The target is a type II toxin-antitoxin system death-on-curing family toxin from Lactobacillaceae.

Target sequence: MRYLTEQDYIDINEFVVSEVGGTTFGVQSQESLEVVVEIAKIEYFGNEMYPTIYSKAAIILQKITKKHVFQDGNKRTSYESAKIFLEDNGYFQDTSLTVPEIKEFVLQVTNSKDSEEVTVIIAEWFKRHFHRL

Starting binder: IKELIRYLRDNPAEVRDFFSKNPLEAQEKAHEYYEEAEGASPSEKKELKRLLYFARGVGSTTAALDD

Predicted complex (target, then binder):
């Protein structure tokens, strides 16, 4: 399993903010960033809390957007980080998935509760729209 | 490393097009290039990462998202 490093999250944030001409990239909450780096790997008595690739991508997306990890670009960074994580492990976005669908989904997550019930919904969304090649 | 960065910088649309048509190879190549660059300077590593994010289509679908 390939996991993103702390520097990967910082670099993704800088990239997505800079792509639209922004300059306010960078970490807002170092504590929250450290949570994101480790949360997908968490085990309890040898059992992963997020055992599927989709649940790992879900908790990455959810924590970046709900914990306000970065100064700017949290929505963009959250989706792109989860997508890169999935791709690094052989799972790729369906070509039929549209930009408006992605935007609506990320906005719904941003406005949702920071809860495990929502994590399950996010994981199911990734399972519908990403596939192993 | 300097030659790889020059190639990616000089051919961004062509590399992105190839990566989009060959997504599994794109992922494998990106990691191979990162591994080959472990001995490079910090600025070279950062530039390579930026060029490979562009080639992988990072941000192309989310540019319309507001913060």
């Amino acid at each position: 399993m390939r996991y993103l490093t702390e520097q990967d999250y910082i670099d993704i944030n800088e990239f997505v903010v800079s792509e639209v001409g922004g300059t306010t990239f960078g970490v807002q909450s170092q504590e929250s960033l450290e949570v994101v780096v480790e949360i997908a790997k968490i085990e309890y008595f040898g059992n992963e809390m997020y055992p599927t690739i989709y649940s790992k991508a879900a908790i990455i997306l959810q924590k970046i957007t709900k914990k306000h990890v970065f100064q700017d670009g949290n929505k963009r960074t959250s989706y792109e980080s989860a997508k890169i994580f999935l791709e690094d492990n052989g799972y790729f976005q369906d070509t039929s998935l549209t930009v408006p669908e992605i935007k609506e989904f990320v906005l719904q997550v941003t406005n949702s509760k920071d809860s495990e019930e929502v994590t399950v919904i996010i994981a199911e969304w990734f399972k519908r729209h990403f596939h192993r090649l | 490393i300097k030659e790889l960065i020059r190639y990616l910088r000089d051919n961004p649309a062509e590399v992105r097009d190839f990566f989009s048509k060959n997504p599994l190879e794109a992922q494998e190549k990106a990691h191979e290039y990162y591994e080959e660059a472990e001995g490079a300077s910090p600025s070279e590593k950062k530039e390579l990462k930026r060029l490979l994010y562009f080639a992988r289509g990072v941000g192309s679908t989310t540019a319309a998202l507001d913060d």

All structures and binding outcomes here are computed predictions, not measurements.

The first variant is K46→Y/K49→F. Both lysines sit in binder helix 4, where K46 forms a salt bridge with the target's E14, and K49 with its D8 and D11. For binding to the target, the prediction is strongly unfavorable. No reliable bound arrangement emerges. Aromatic rings cannot replace the charge pairing with this acidic patch, which is the likely cause, though the blame can't be divided between the substitutions.

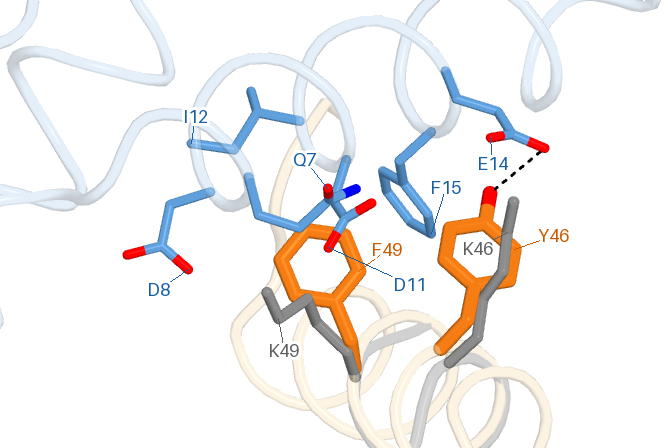
K46→Y/K49→F near target D8, D11 and E14, with old side chains in gray, new ones in orange and target residues in blue. Here and below, any dashes link polar atoms that lie close in one sampled model; a bond that most other predictions lack is treated as absent in the text.

In F54→K/D66→L, the helix 4 phenylalanine being replaced rests on target F15, and the loop aspartate hydrogen-bonds to target K75 through backbone. The predicted binding verdict is steady. K54 still lies against F15 and adds a salt bridge to target E19, while L66 meets target V20 and R76. Binder L65 loses its packing on R76, so gains and losses may cancel.

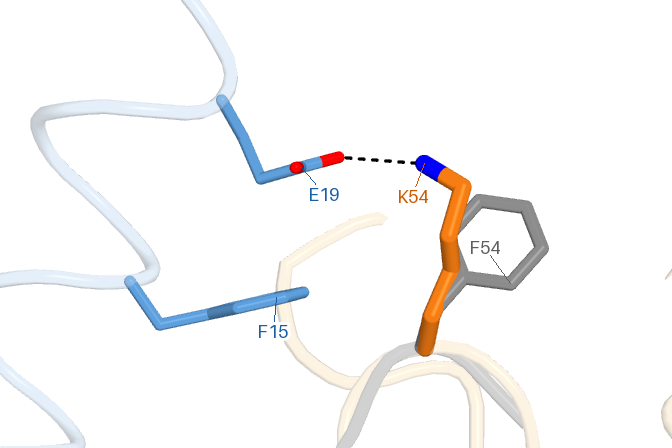
F54→K with target F15 and E19.

P23→Y/S60→L changes a helix 3 proline that contacts target F92 and L133, and a loop serine that only grazes target E80. The modelled affinity moves downward. The new residues keep the same neighbors, and binder T61 picks up target I102, but binder L24 comes away from F92. The bulky tyrosine may displace it, although neither substitution is tested alone.

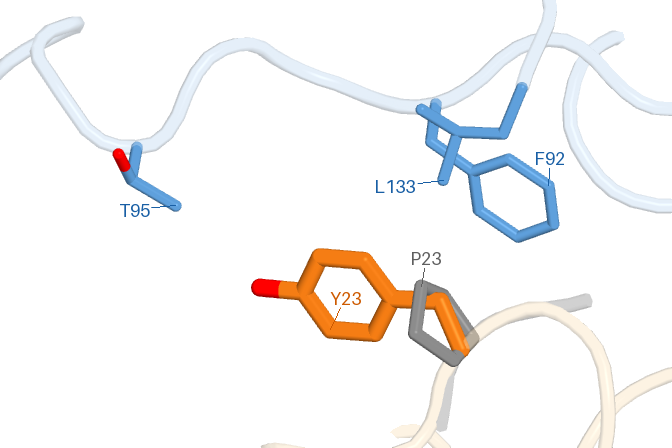
P23→Y with target F92 and L133.

K49→E/L65→W replaces the lysine paired with target D8 and D11, along with a loop leucine nestled among target K75, R76, K103 and V106. The expected result is a loss of binding. W65 reaches further, to target Y79 and I102, but E49 puts negative charge beside the aspartates, and binder H31, F54 and T62 each give up some packing. Repulsion is a plausible cause, though the tryptophan could also be too large.

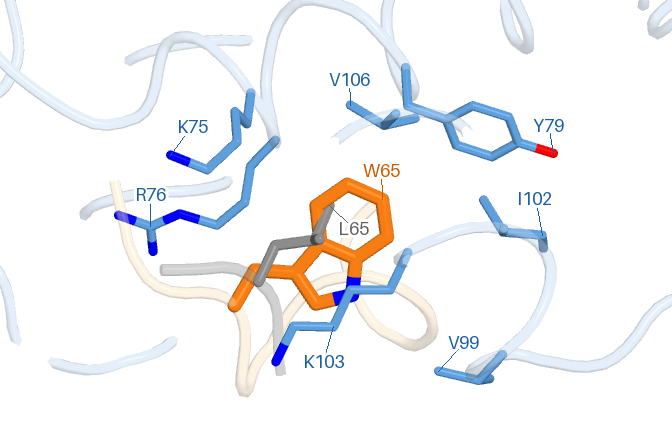
L65→W among target K75, R76, Y79, I102, K103 and V106.

D67→N alters the binder's last residue, which forms a salt bridge with target R76 and hydrogen-bonds to the backbone of G73 and N74, but sits close to the like-charged D72. The substitution has essentially no predicted effect. N67 gives up the salt bridge and backbone bonds and hydrogen-bonds to D72 instead. Relief from repulsion probably offsets what is lost.

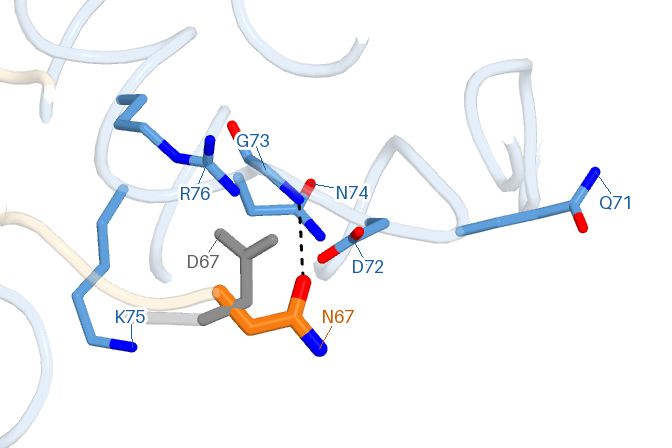
D67→N beside target D72, G73, N74 and R76.

G59→K puts a side chain on a loop glycine whose backbone hydrogen-bonds to target E80. Computed binding worsens. K59 hardly meets E80 despite the opposite charge, and binder T62 loses both its hydrogen bond to E80 and its packing on target Y79. The loop may need glycine's small size or backbone freedom to lie correctly.

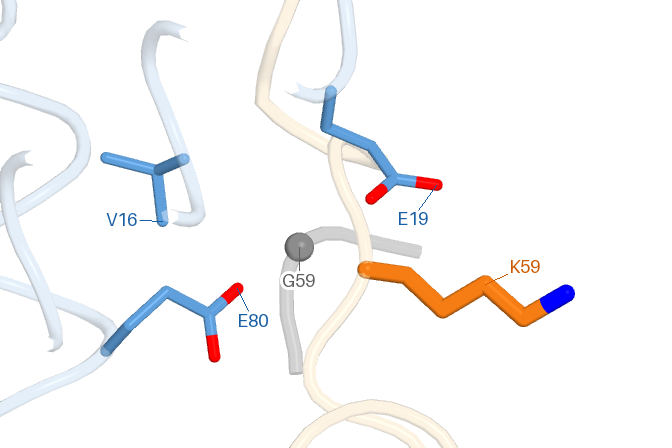
G59→K near target V16, E19 and E80.

R56→Y removes the helix 4 arginine that forms salt bridges with target E87 and D88. Predicted affinity falls sharply, and the binder has no dependable placement on the target. Because this is a single substitution, it points directly at position 56. Tyrosine is large and can hydrogen-bond, but it lacks the positive charge these carboxylates probably require.

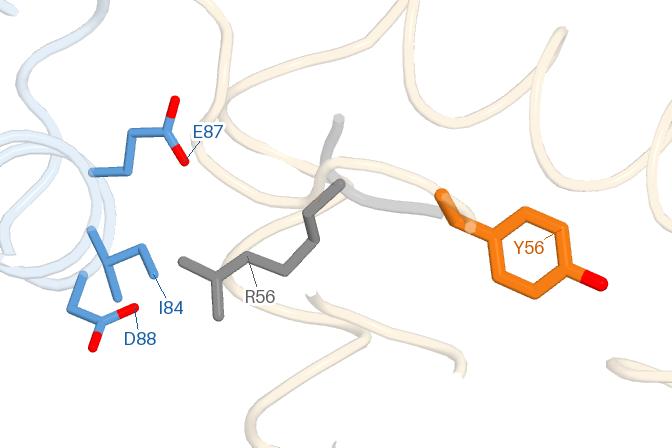
R56→Y, overlaid on the parent's pose, with target I84, E87 and D88.

F54→Y adds a hydroxyl to the binder ring that lies against target F15. Modelled engagement of the target is about unchanged. Y54 keeps that contact and gains nothing else. Since lysine also maintains it, the position seems to accept quite different side chains that offer F15 some nonpolar surface.

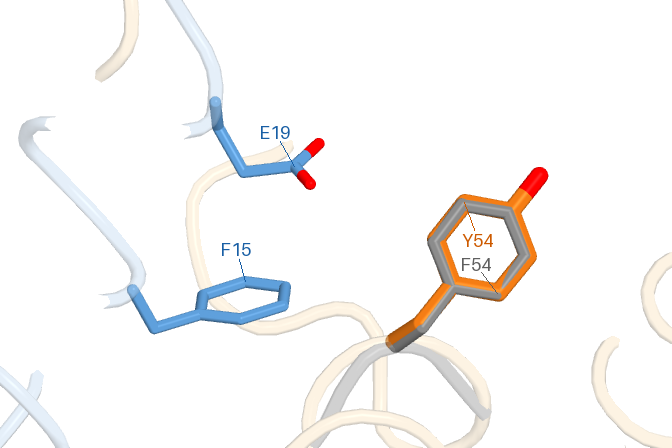
F54→Y with target F15 and E19.

A64→Q lengthens a loop residue that only brushes target K103. The prediction is neutral. The glutamine remains just as peripheral as the alanine, so its amide apparently finds no useful partner and gets in the way of nothing.

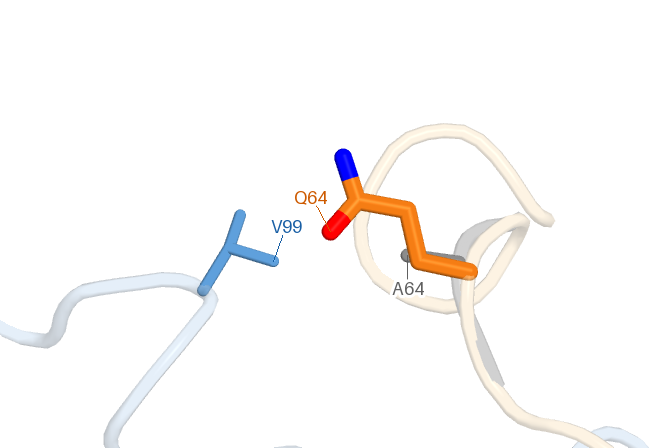
A64→Q near target V99.

F54→K/D67→N combines earlier substitutions, replacing the ring on target F15 and the aspartate paired with target R76. Predicted binding holds steady. K54 again contacts F15 and pairs with target E19. N67 has no lasting contact this time, while binder D66 forms a salt bridge with target K75. These new charge pairs may be too exposed to water to add much.

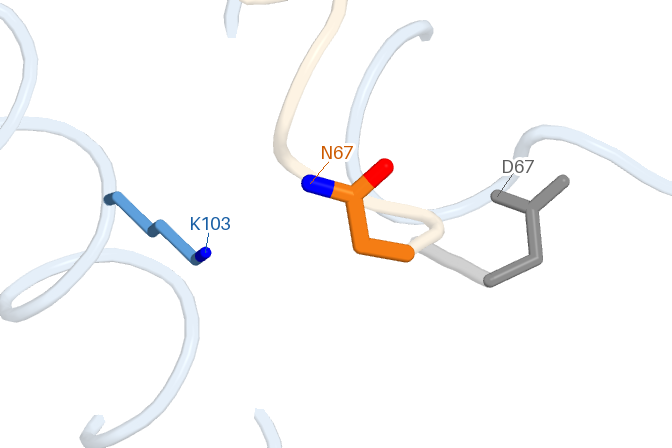
D67→N, with the parent binder overlaid on the new pose, and target K103.

R56→V swaps the arginine paired with target E87 and D88 for a short, branched hydrophobe. The expected affinity drops steeply, and again no trustworthy complex forms. Small and large uncharged replacements fare alike, which suggests that the lost charge pairing matters more than side-chain size.

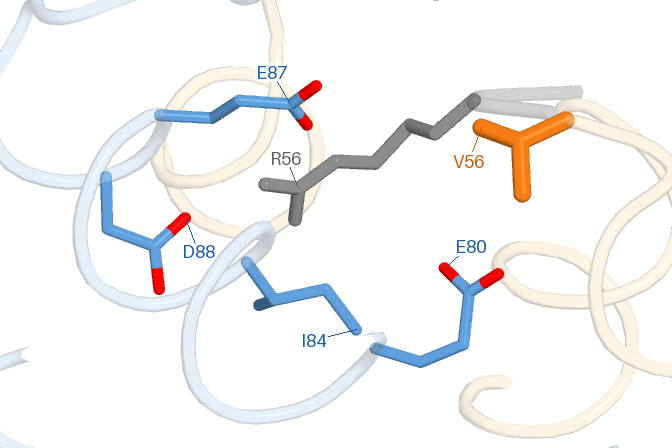
R56→V, overlaid on the parent's pose, near target E80, I84, E87 and D88.

T61→S/D67→N trims a loop threonine that contacts target V99 and again neutralizes the aspartate between target D72 and R76. The outcome is a predicted improvement, and this variant becomes the parent. S61 now lies against target Y79 and hydrogen-bonds to K83 and Q93 and, through backbone, to E80. Binder T62 gains a backbone bond to E80, and A64 and L65 settle onto target K103 and L107, respectively. N67 bonds to D72, while binder D66 loses its bond to target K75.

Since D67→N alone makes little difference, the serine is the likelier source of the gain, although it is not tested by itself. Removing the threonine methyl may let the loop seat more closely.

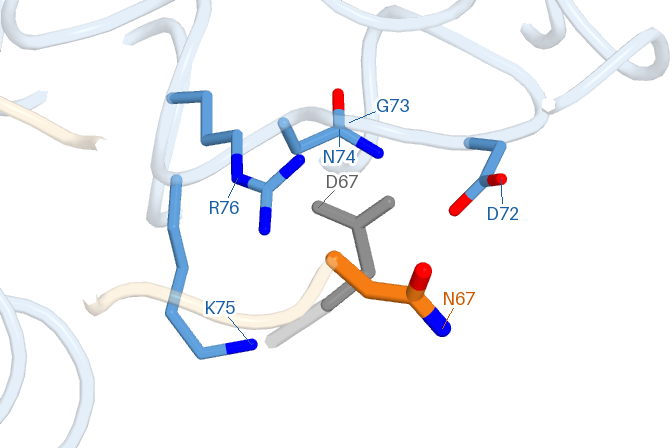
D67→N beside target D72, G73, N74, K75 and R76.

K49→N/G57→Y removes the lysine paired with target D8 and D11 and enlarges a loop glycine at the edge of target K83. Against the new parent, the prediction is strongly unfavorable, with no credible binding arrangement. Asparagine is shorter than lysine and uncharged, and a tyrosine at 57 could crowd the target helix. Either might be responsible.

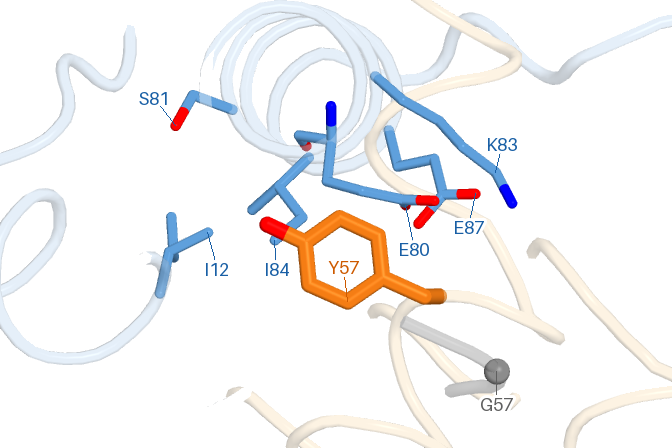
G57→Y, overlaid on the parent's pose, near target E80, K83, I84 and E87.

D66→L changes a loop aspartate that now only skims target K75 and R76. Computed binding stays about level. The leucine makes just glancing contact with R76, and binder H31 loses its packing on target D88 at no evident cost. Position 66 seems to contribute little, whether charged or hydrophobic.

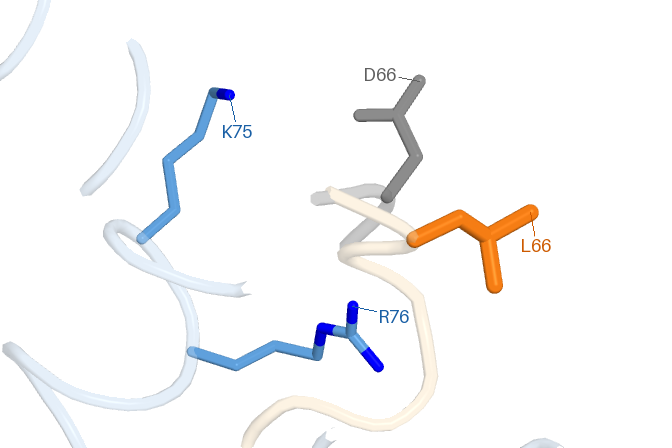
D66→L near target K75 and R76.

L65→N replaces the leucine that fits among target K75, R76, K103, V106 and L107 with a polar residue of similar size. Modelled affinity moves far downward. N65 is only loosely near K75, R76 and K103, and no longer reaches V106 or L107. The rest of the loop loosens too, with binder S61 losing its bond to target Q93, T62 its backbone bond to E80, and A64 its packing on K103. The leucine probably anchors the whole segment in a pocket lined by hydrophobic residues and the aliphatic stems of lysine and arginine.

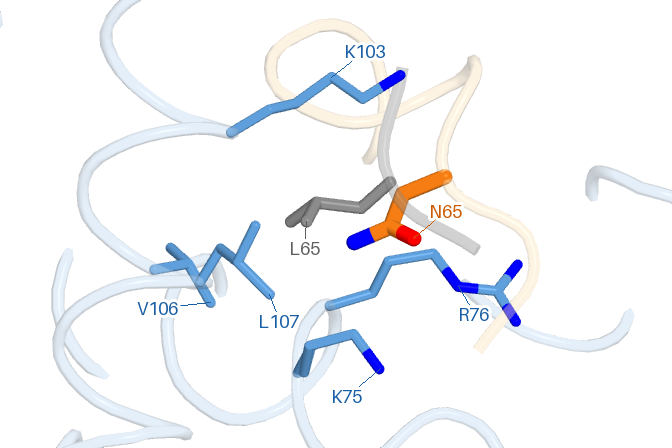
L65→N among target K75, R76, K103, V106 and L107.

Q27→V changes a helix 3 glutamine that lies against target D88 and F92 and hydrogen-bonds to the D88 backbone. The result is a large predicted improvement, and this variant takes over as the parent. V27 gives up the hydrogen bond but keeps the packing and extends it to target E87, while binder H31 loses a hydrogen bond to target R2. A compact nonpolar side chain may fit beside F92 better than a flexible amide that must shed water, though the modest contact changes don't fully explain the size of the gain.

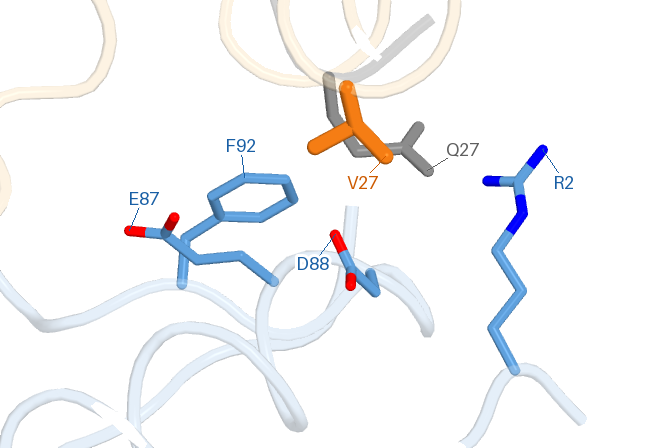
Q27→V with target R2, E87, D88 and F92.

K49→F/R56→I makes both basic residues hydrophobic, removing the partners of target D8 and D11 and of E87 and D88. This is predicted to be very unfavorable, and no convincing complex remains. Losing R56 alone has that effect in the starting binder, so K49's share is unclear. The gains in helix 3 and the loop apparently cannot make up for the missing salt bridges.

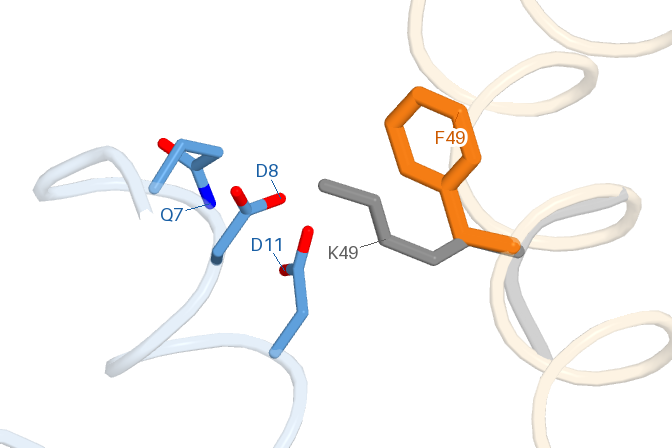
K49→F, overlaid on the parent's pose, with target Q7, D8 and D11.

S60→R lengthens a loop serine on the fringe of target E80, K83 and V99. The predicted verdict is about the same as for the parent. R60 stays marginal to E80 and V99 and forms no salt bridge. A nearby opposite charge seems to be of little use unless the side chain is positioned to meet it.

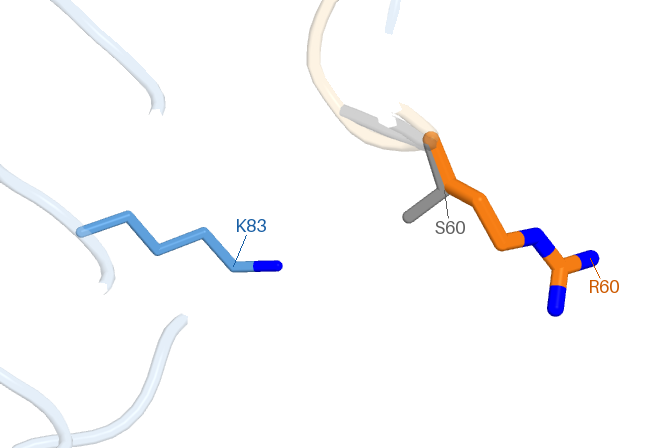
S60→R near target K83.

Y53→V/R56→E shrinks the helix 4 tyrosine that covers target D11, I12 and F15, and reverses the charge facing target E87 and D88. Expected affinity falls a long way, and the binder finds no reliable position. E56 should repel the target's carboxylates and V53 would cover less surface. Given the other R56 variants, the charge reversal could be enough, so the tyrosine's own importance remains unresolved.

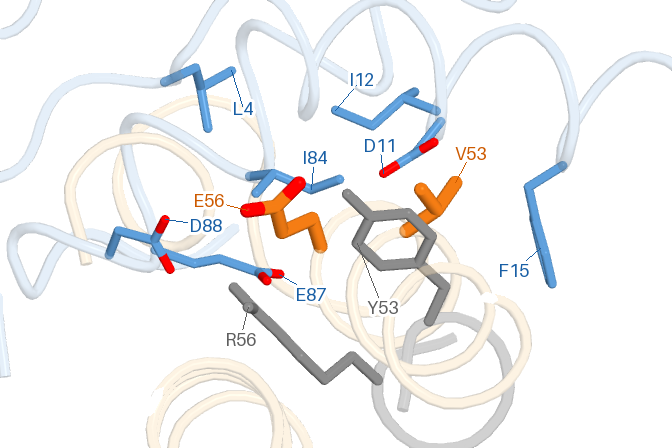
Y53→V/R56→E, overlaid on the parent's pose, with target D11, I12, F15, E87 and D88.

The best design overall carries Q27→V/T61→S/D67→N. It is predicted to bind far better than the starting binder, and its interface is modelled with confidence.

Final binder: IKELIRYLRDNPAEVRDFFSKNPLEAVEKAHEYYEEAEGASPSEKKELKRLLYFARGVGSSTAALDN

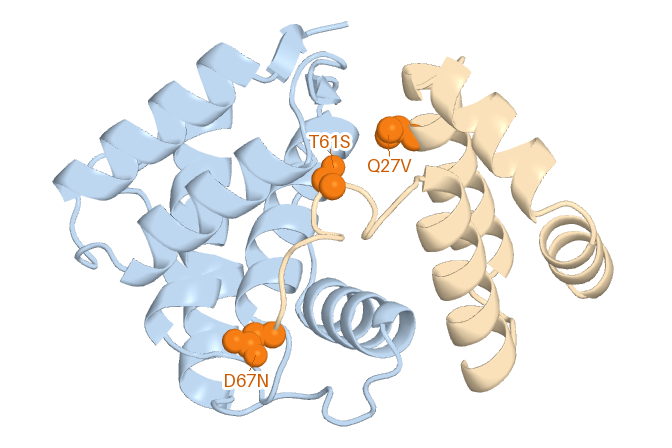
The whole final complex, with the target in pale blue, the binder in pale orange and side chains that differ from the start as orange spheres.

The predictions favor a binder that meets this target's acidic surface with positive charge from helix 4. The clearest case is R56 against target E87 and D88, where every replacement tried goes with a large predicted loss. K49 against target D8 and D11 also looks worth keeping, as do K46 against E14 and Y53 over I12 and F15, although these are only ever changed alongside other positions.

Nonpolar side chains are favored at binder position 27, where a compact valine joins P23 and L24 around target F92, and at position 65, where leucine fills the pocket by target V106 and L107. Ahead of that leucine, the predictions favor small loop residues, with glycine at 59 and probably serine at 61, supporting the hydrogen bonds to target E80, K83 and Q93.

Binder positions 54, 60, 64, 66 and 67 look comparatively tolerant, and new salt bridges from 54 or 66 bring no predicted gain. The changes to avoid are removing or reversing the positive charges on helix 4, making position 65 polar, putting a long side chain at 59 and, less certainly, adding bulk at 23 or 57.